# Redesigning a minibinder for a bacterial TPM domain-containing protein

Our target was a TPM domain-containing protein from bacteria.

Target sequence: MDKAGVLNQQTVEEITQINESDLSKVTGHPEIAVITVKTTVDEAIEDYAQEQAQKYHIGRKGWNNGILFVIATKDRKVRMDTGYGVEDVLPDDYINTLISGKTKEELHQNDWNAGVLSIVKQTSQRLQQKSDTLLSPSQQKEKFEDPFSVAL

Starting binder: MTEEEKKTVAEIKRLLAKAKKTGKEYYLEYEKDNHTYKLKITENSTLDMLLNLYFANPVTVDLDQ

Predicted structure:
Amino acid sequence: MDKAGVLNQQTVEEITQINESDLSKVTGHPEIAVITVKTTVDEAIEDYAQEQAQKYHIGRKGWNNGILFVIATKDRKVRMDTGYGVEDVLPDDYINTLISGKTKEELHQNDWNAGVLSIVKQTSQRLQQKSDTLLSPSQQKEKFEDPFSVAL
Amino acid sequence: MTEEEKKTVAEIKRLLAKAKKTGKEYYLEYEKDNHTYKLKITENSTLDMLLNLYFANPVTVDLDQ
């Protein structure tokens, strides 16, 4: 969802192809979503991203494998939210490395197509590399060991 | 899970059950990385979705820093 109008057709097609082809080979078929806005206005980007994640069911039911990038072009912020099914593969320190160096410079200079594609491609490559470590829905529940998780 | 996380998960479950019984909307505030989040819980929410949002590991980057 390019609400800021900064992504060209080729970038959108490449993201779609990554989600439909490259990620189809990854355990659970995770999903990477990109939202661009000019500004989140009176909201913190953290609150905006949570609302979008709650509104859209990114990833596969039970897998909790949705990844959301929110880019506020005028606010000059990028936010990445990961479902807990992929947190072991995409920890905070890895994400900070992703959005650093060349990729951060691209985003800083308003090269949104290059910067967004860099983030999405690197995230996809990491998921592909670590596919065997991703937990199924039942393994996720077992790992968290919450005896009341099914009480509802 | 930490003791704080266990308590928060229990409260999410309680509010979800209450939302399903009453049809009303409930909110749970929690802190993560110096930000107070407000989790909306409705009769249409699922436990899986709420836990996914609560345990999300977010990163925010300022492009001008």
């Amino acid at each position: 969802m390019d609400k800021a109008g900064v992504l060209n057709q080729q970038t959108v097609e490449e993201i779609t192809q990554i989600n439909e082809s490259d990620l189809s080979k990854v355990t659970g078929h995770p999903e990477i979503a990109v939202i661009t806005v000019k500004t989140t206005v009176d909201e913190a980007i953290e609150d905006y991203a949570q609302e979008q994640a709650q509104k859209y069911h990114i990833g596969r039911k039970g897998w909790n494998n949705g990844i959301l990038f929110v880019i506020a072009t005028k606010d000059r912020k990028v936010r990445m939210d990961t479902g807990y099914g992929v947190e072991d593969v995409l920890p905070d320190d890895y994400i900070n490395t992703l959005i650093s160096g060349k990729t951060k410079e691209e985003l800083h200079q308003n090269d949104w197509n290059a910067g967004v594609l860099s983030i999405v491609k690197q995230t996809s490559q990491r998921l592909q590399q670590k596919s065997d470590t991703l937990l199924s829905p039942s393994q996720q529940k077992e790992k968290f060991e919450d005896p009341f998780s099914v009480a509802l | 899970m930490t003791e704080e996380e266990k308590k928060t998960v229990a409260e999410i479950k309680r509010l979800l059950a209450k939302a399903k019984k009453t049809g009303k909307e409930y909110y749970l505030e929690y802190e993560k990385d110096n930000h107070t989040y407000k989790l909306k819980i409705t009769e249409n929410s699922t436990l899986d979705m709420l836990l996914n949002l609560y345990f999300a590991n977010p990163v925010t980057v300022d492009l001008d820093q």

Every structure and binding change you will meet here was predicted by computation, and none was observed in an experiment.

## Step 1: Asn57 to Ile

Here, changing the binder's Asn57 to Ile kept predicted binding steady. In the third strand, Asn57 had touched the target's Glu87 and Asp92, hydrogen bonding to the latter. Isoleucine kept both neighbors but traded that bond for backbone pairing with target Thr82, while binder Pro58 lost touch with target Arg79. Gains and losses perhaps cancelled, and the starting design remained the current lead.

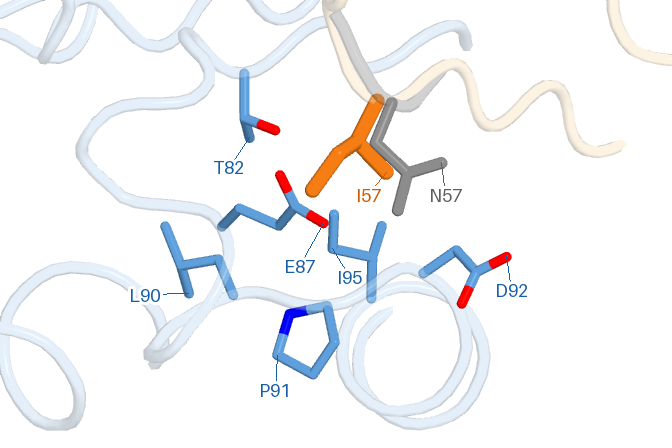
Asn57 to Ile near target Thr82, Glu87 and Asp92, with the old side chain gray, the new one orange and target residues blue. Only one of the repeated predictions is pictured each time, with dashes for its possible hydrogen bonds; a bond that most other predictions lack is treated as absent in the text.

## Step 2: Ala56 to Arg

The takeaway for Ala56 to Arg was that modelled binding held steady. This loop alanine had only grazed the target's Thr82. Arginine reached target Gln50 and formed a salt bridge with Asp81, but it also approached the positive Arg79, which may have offset the attraction. It was not kept.

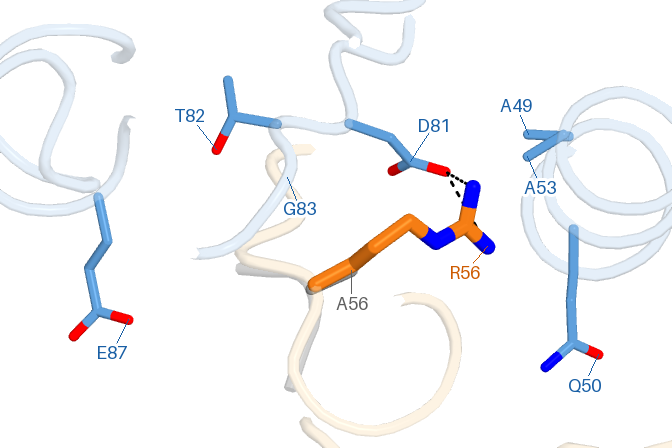
Ala56 to Arg, with target Gln50, Asp81 and Thr82.

## Step 3: Leu16 to His

The Leu16 to His variant was predicted to be on par with the current lead. Neither residue, in the binder's first helix, made lasting contact with the target. Elsewhere, binder Phe55 picked up target Phe144, but the lead stood.

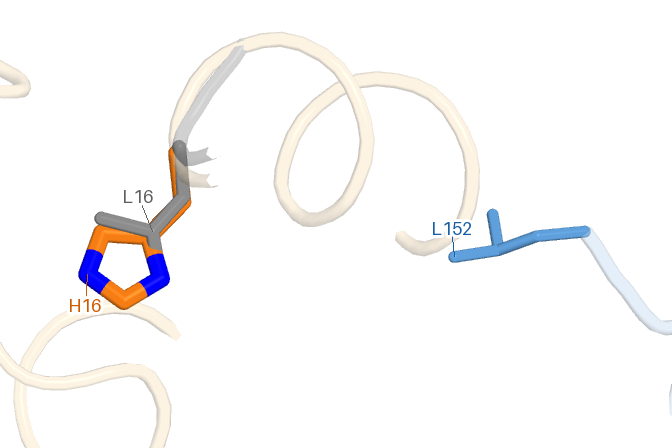
Leu16 to His, with target Leu152.

## Step 4: Asn52 to Tyr

Next, Asn52 became Tyr, and the computed result was no change in binding. From the binder's second helix, Asn52 had rested against target Asn64 and hydrogen bonded to the backbone of Tyr84. Tyrosine lay against target Asn64, Gly66 and Gly83 and bonded to the Gly66 backbone instead. That looked like an even exchange, and asparagine stayed.

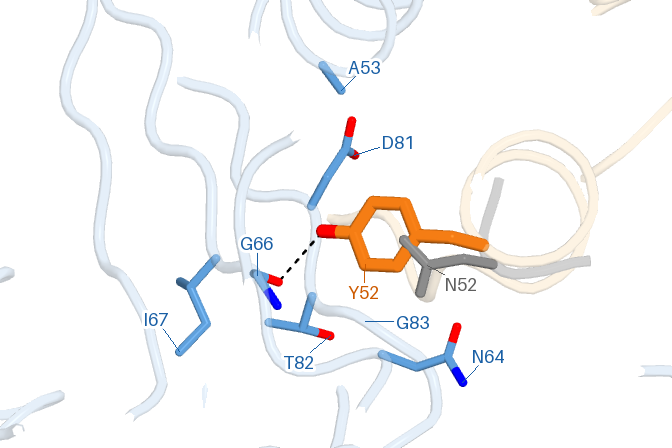
Asn52 to Tyr, with target Asn64, Gly66 and Gly83.

## Step 5: Phe55 to Glu

The expected effect of Phe55 to Glu on affinity was detrimental. Phe55, in the second helix, had leaned on the target's Tyr84. The glutamate variant could not be placed reliably, so we can only infer that a charge was a poor substitute for an aromatic ring. Phenylalanine was retained.

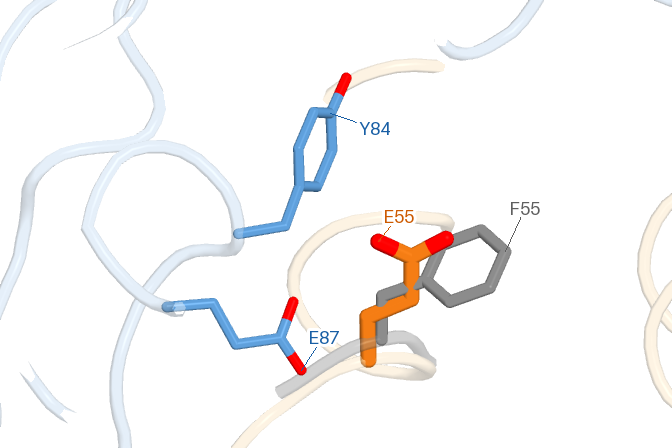
Phe55 to Glu, with target Tyr84 and Glu87.

## Step 6: Asn57 to Pro

The outcome of Asn57 to Pro was a predicted loss of binding. Asparagine had met the target's Glu87 and Asp92, but proline yielded no trustworthy arrangement. Proline lacks a backbone NH and restricts the chain, so it plausibly disturbed a strand that had tolerated isoleucine. It was dropped.

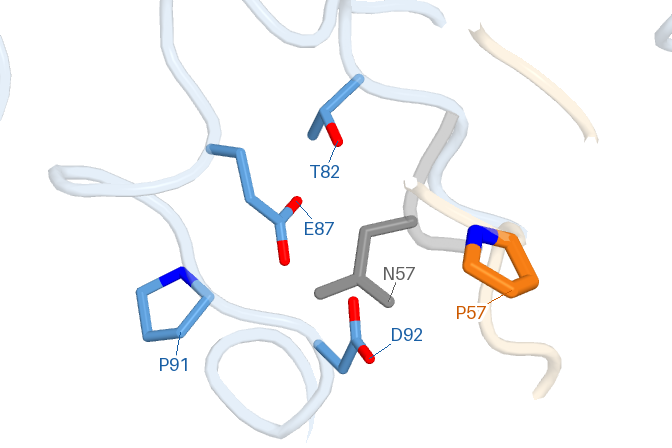
Asn57 to Pro, with target Thr82, Glu87 and Asp92.

## Step 7: Pro58 to Ser

Here Pro58 to Ser raised predicted binding. Proline, in the third strand, had simply rested against the target's Arg79. Serine hydrogen bonded to Arg79, touched target Asp81 and bonded through its backbone to Asp92. Next door, binder Asn57 gained backbone pairing with target Thr82.

Removing proline probably let the strand align more fully, while the hydroxyl suited these charged neighbors. This became the current lead.

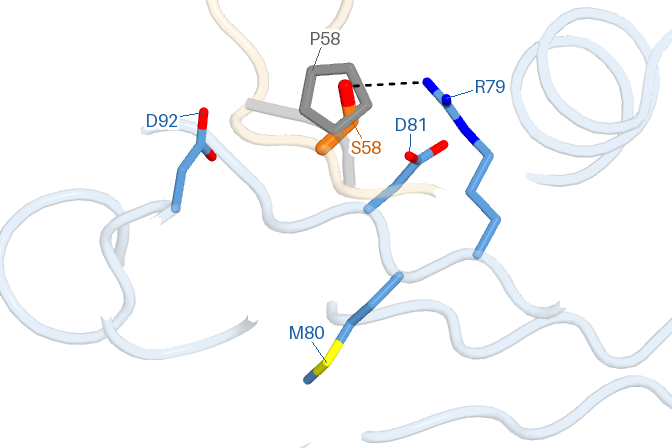
Pro58 to Ser, with target Arg79, Asp81 and Asp92.

## Step 8: Asn52 to Arg

For Asn52 to Arg, the takeaway was that computed binding deteriorated. Arginine still touched the target's Asn64, but gave up Gly83 and the bond to the Tyr84 backbone. Binder Leu51 and Phe55 also lost target Phe144. Unlike tyrosine, arginine found no substitute backbone partner, which may explain the difference. The lead kept asparagine.

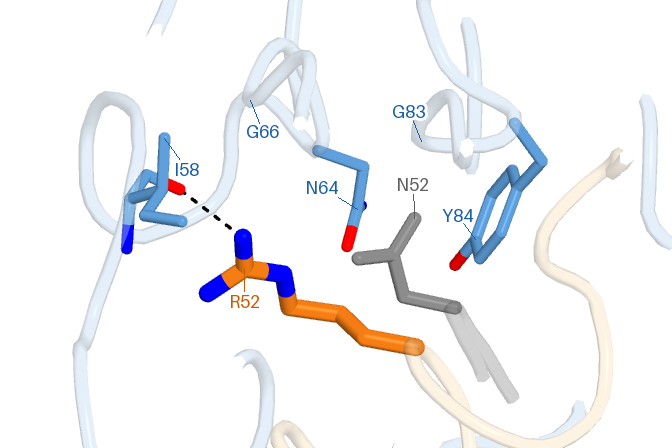
Asn52 to Arg, with target Asn64, Gly83 and Tyr84.

## Step 9: Ser45 to Glu

The Ser45 to Glu variant was predicted to bind more tightly than the current lead. This loop serine had no stable contact, and glutamate only brushed the target's Gln54. Binder Met49 gained target His57 and binder Leu53 gained target Ala53, while binder Leu51 lost target Phe144. The second helix may have settled differently, though the contacts gave no clear explanation. Glu45 joined Ser58 in the lead.

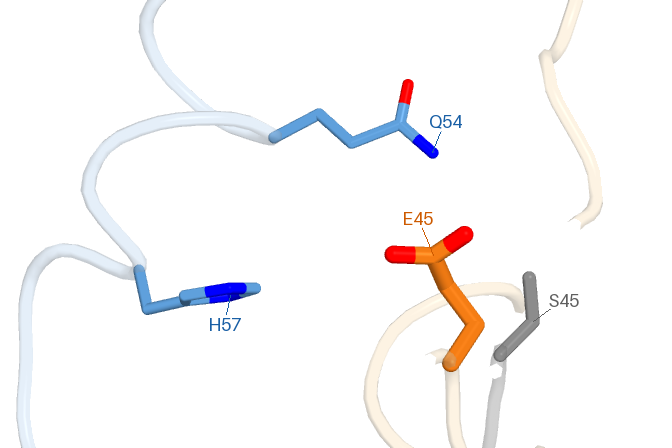
Ser45 to Glu, with target Gln54 and His57.

## Step 10: Ala56 to Leu

Then Ala56 became Leu, with no change in modelled binding. Where alanine had skimmed target Thr82, leucine reached Asp81, and binder Ser58 gained a hydrogen bond to that aspartate. However, binder Asp48, Asn52 and Thr60 lost their bonds to target Asn64, Tyr84 and Glu46, respectively. Extra bulk again brought no net benefit, so alanine stayed.

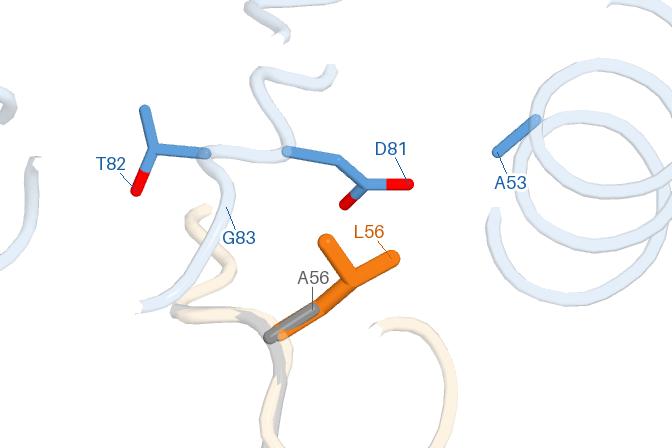
Ala56 to Leu, with target Asp81 and Thr82.

## Step 11: Asn57 to Ile

On the current lead, the predicted effect of Asn57 to Ile on affinity was beneficial. Asn57 by now paired with the target's Thr82, touched Asp92 and bonded to the Leu90 backbone. Isoleucine gave up the Leu90 bond, preserved the pairing and nestled against target Glu87, Pro91 and Asp92.

Remember that this replacement had been neutral in step 1. Isoleucine favors strands, and perhaps that paid off once the neighboring proline was gone, although Glu45 had also arrived in between. Ile57 was carried forward.

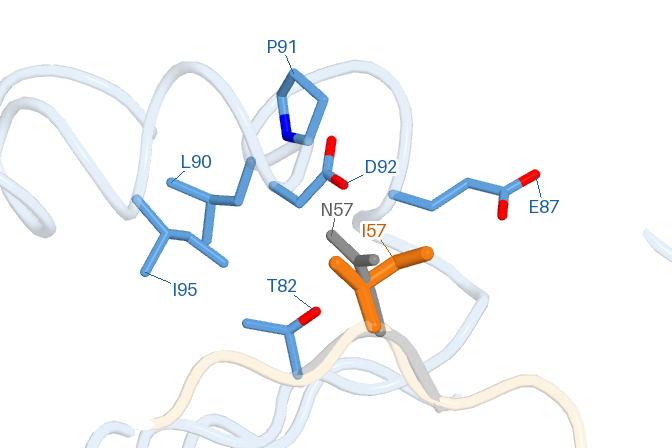
Asn57 to Ile, with target Thr82, Glu87, Pro91 and Asp92.

## Step 12: Leu53 to Phe

The outcome of Leu53 to Phe was a computed loss of binding. Both side chains, in the second helix, met the target's Ala53 and Gln54, so the contacts did not explain it. The rigid ring may simply have fitted less well. Leucine remained.

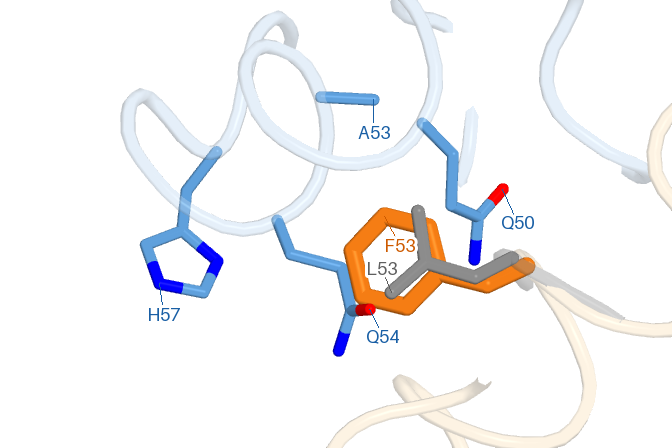
Leu53 to Phe, with target Ala53 and Gln54.

## Step 13: Thr36 to Arg

Here Thr36 to Arg left expected binding where it was. In the binder's second strand, threonine had only grazed the target's Asp47, and arginine did the same. The added positive charge formed no salt bridge, and it was not adopted.

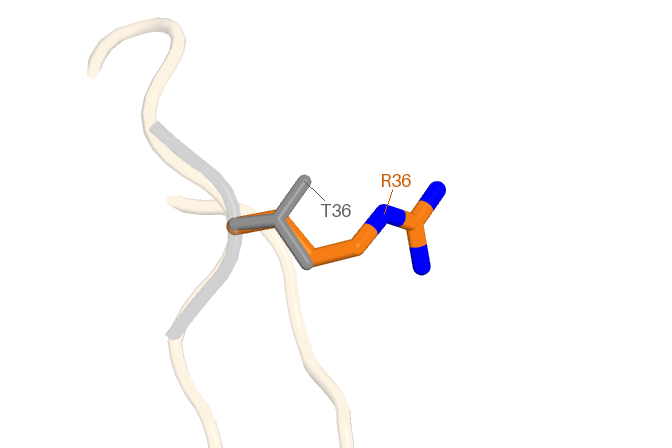
Thr36 to Arg, with no target residue close enough to be drawn.

## Step 14: Lys40 to Ile

The takeaway for Lys40 to Ile was that predicted binding deteriorated sharply. Lys40, also in the second strand, had hydrogen bonded through its backbone to the target's Gln54, and the variant had no dependable bound position. Isoleucine could in principle make that same bond, so the known contact did not account for so large a loss. Lysine stayed.

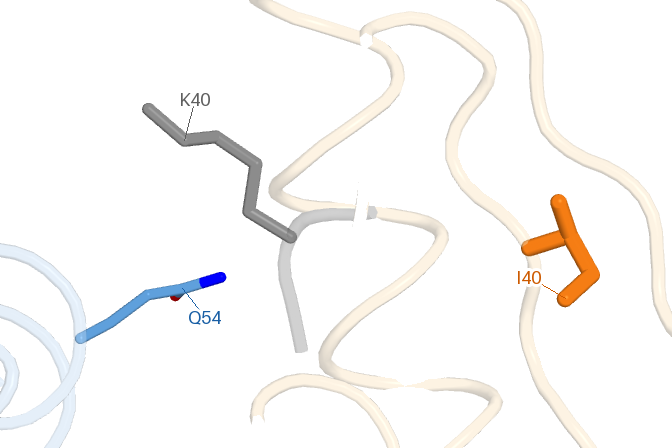
Lys40 to Ile, laid onto the earlier design's pose, with target Gln54.

## Step 15: Leu63 to Phe

The Leu63 to Phe variant was computed to be about level with the current lead. In the binder's tail, leucine had nestled among the target's Arg76, Val78, Leu107 and Trp112, with backbone bonds to Arg76 and His108. Phenylalanine kept all of this and also lay against target Lys77, Lys104 and His108. Leucine apparently filled this largely hydrophobic site well enough, and it remained.

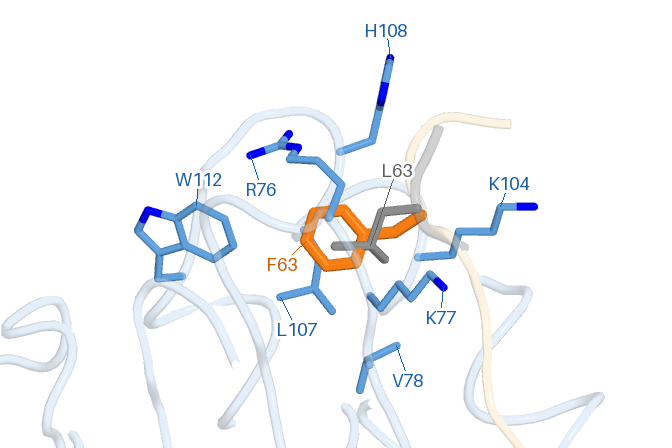
Leu63 to Phe, with target Arg76, Val78, Leu107 and Trp112.

## Step 16: Asn52 to Ser

Next, Asn52 became Ser, and the result was a decline in modelled binding. Serine hydrogen bonded to the target's Asn64 but lost the Tyr84 backbone, and binder Asp48 lost its own bond to Asn64. As with arginine, the missing link to the target backbone was a plausible cause. Asparagine was kept.

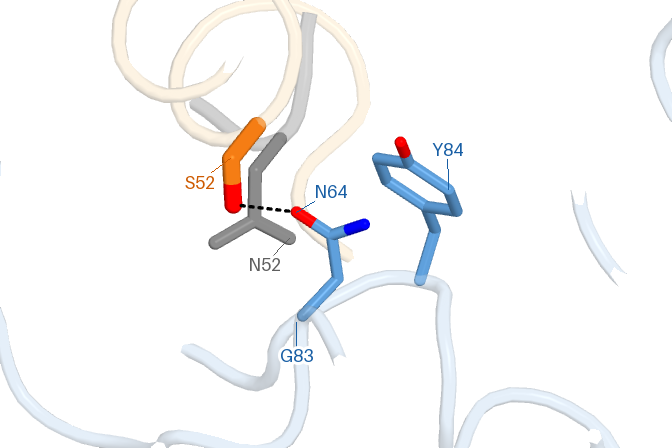
Asn52 to Ser, with target Asn64, Gly83 and Tyr84.

## Step 17: Val59 to Ala

The expected effect of Val59 to Ala on affinity was unfavorable. Valine, in the third strand, had paired with the backbone of target Met80 and touched Asp92 and Ile95. Alanine kept the pairing and Ile95 but lost Asp92, and binder Thr60 lost its bond to target Glu46. A smaller side chain with less preference for strands probably supported this stretch less well. Valine stayed.

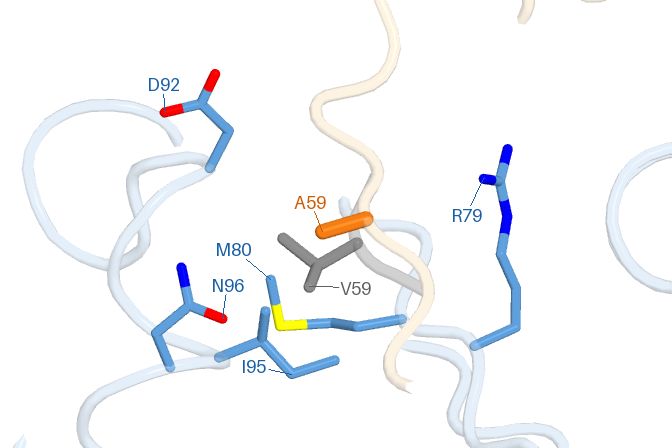
Val59 to Ala, with target Met80, Asp92 and Ile95.

## The resulting design

The best design overall came from step 11 and carried Ser45 to Glu, Asn57 to Ile and Pro58 to Ser. It was predicted to bind far better than the starting design, with a confidently modelled interface.

Final binder: MTEEEKKTVAEIKRLLAKAKKTGKEYYLEYEKDNHTYKLKITENETLDMLLNLYFAISVTVDLDQ

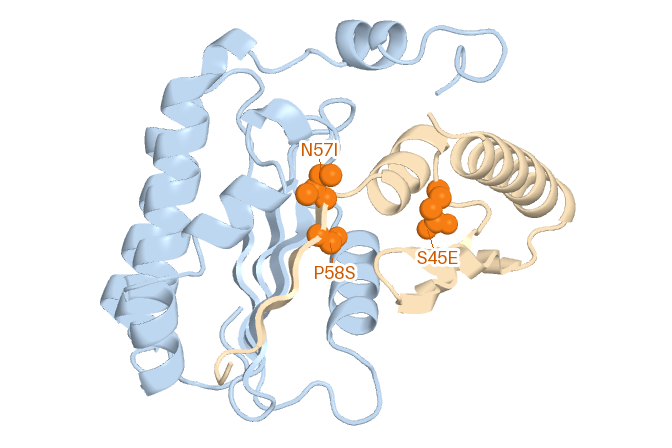
The whole final complex, with the target pale blue, the binder pale orange and side chains that differ from the start as orange spheres.

## What this target wants from a binder

The predictions favored a binder strand paired along the target's backbone, with binder Ile57, Val59, Val61 and Leu63 matched to target Thr82, Met80, Val78 and Arg76. Branched hydrophobic side chains suited those positions, although phenylalanine did about as well at binder position 63. Between them, binder Ser58 and Thr60 offered small polar groups to target Arg79, and in the tail binder Asp64 formed a salt bridge with target Arg76.

Along the binder's second helix, the models favored an aromatic at 55 against target Tyr84, leucine at 53, and a side chain at 52 that bonded to the target backbone. They also preferred glutamate to serine at binder position 45. Binder Tyr30, His35 and Tyr37 supplied hydrogen bonds to target Gln50, Asp47 and Arg79, but were never varied.

In the binder, the predictions argued against proline at 57 or 58, alanine at 59, glutamate at 55, phenylalanine at 53, arginine or serine at 52, and especially isoleucine in place of Lys40. Larger side chains at 36, 56 and 63 brought no predicted gain.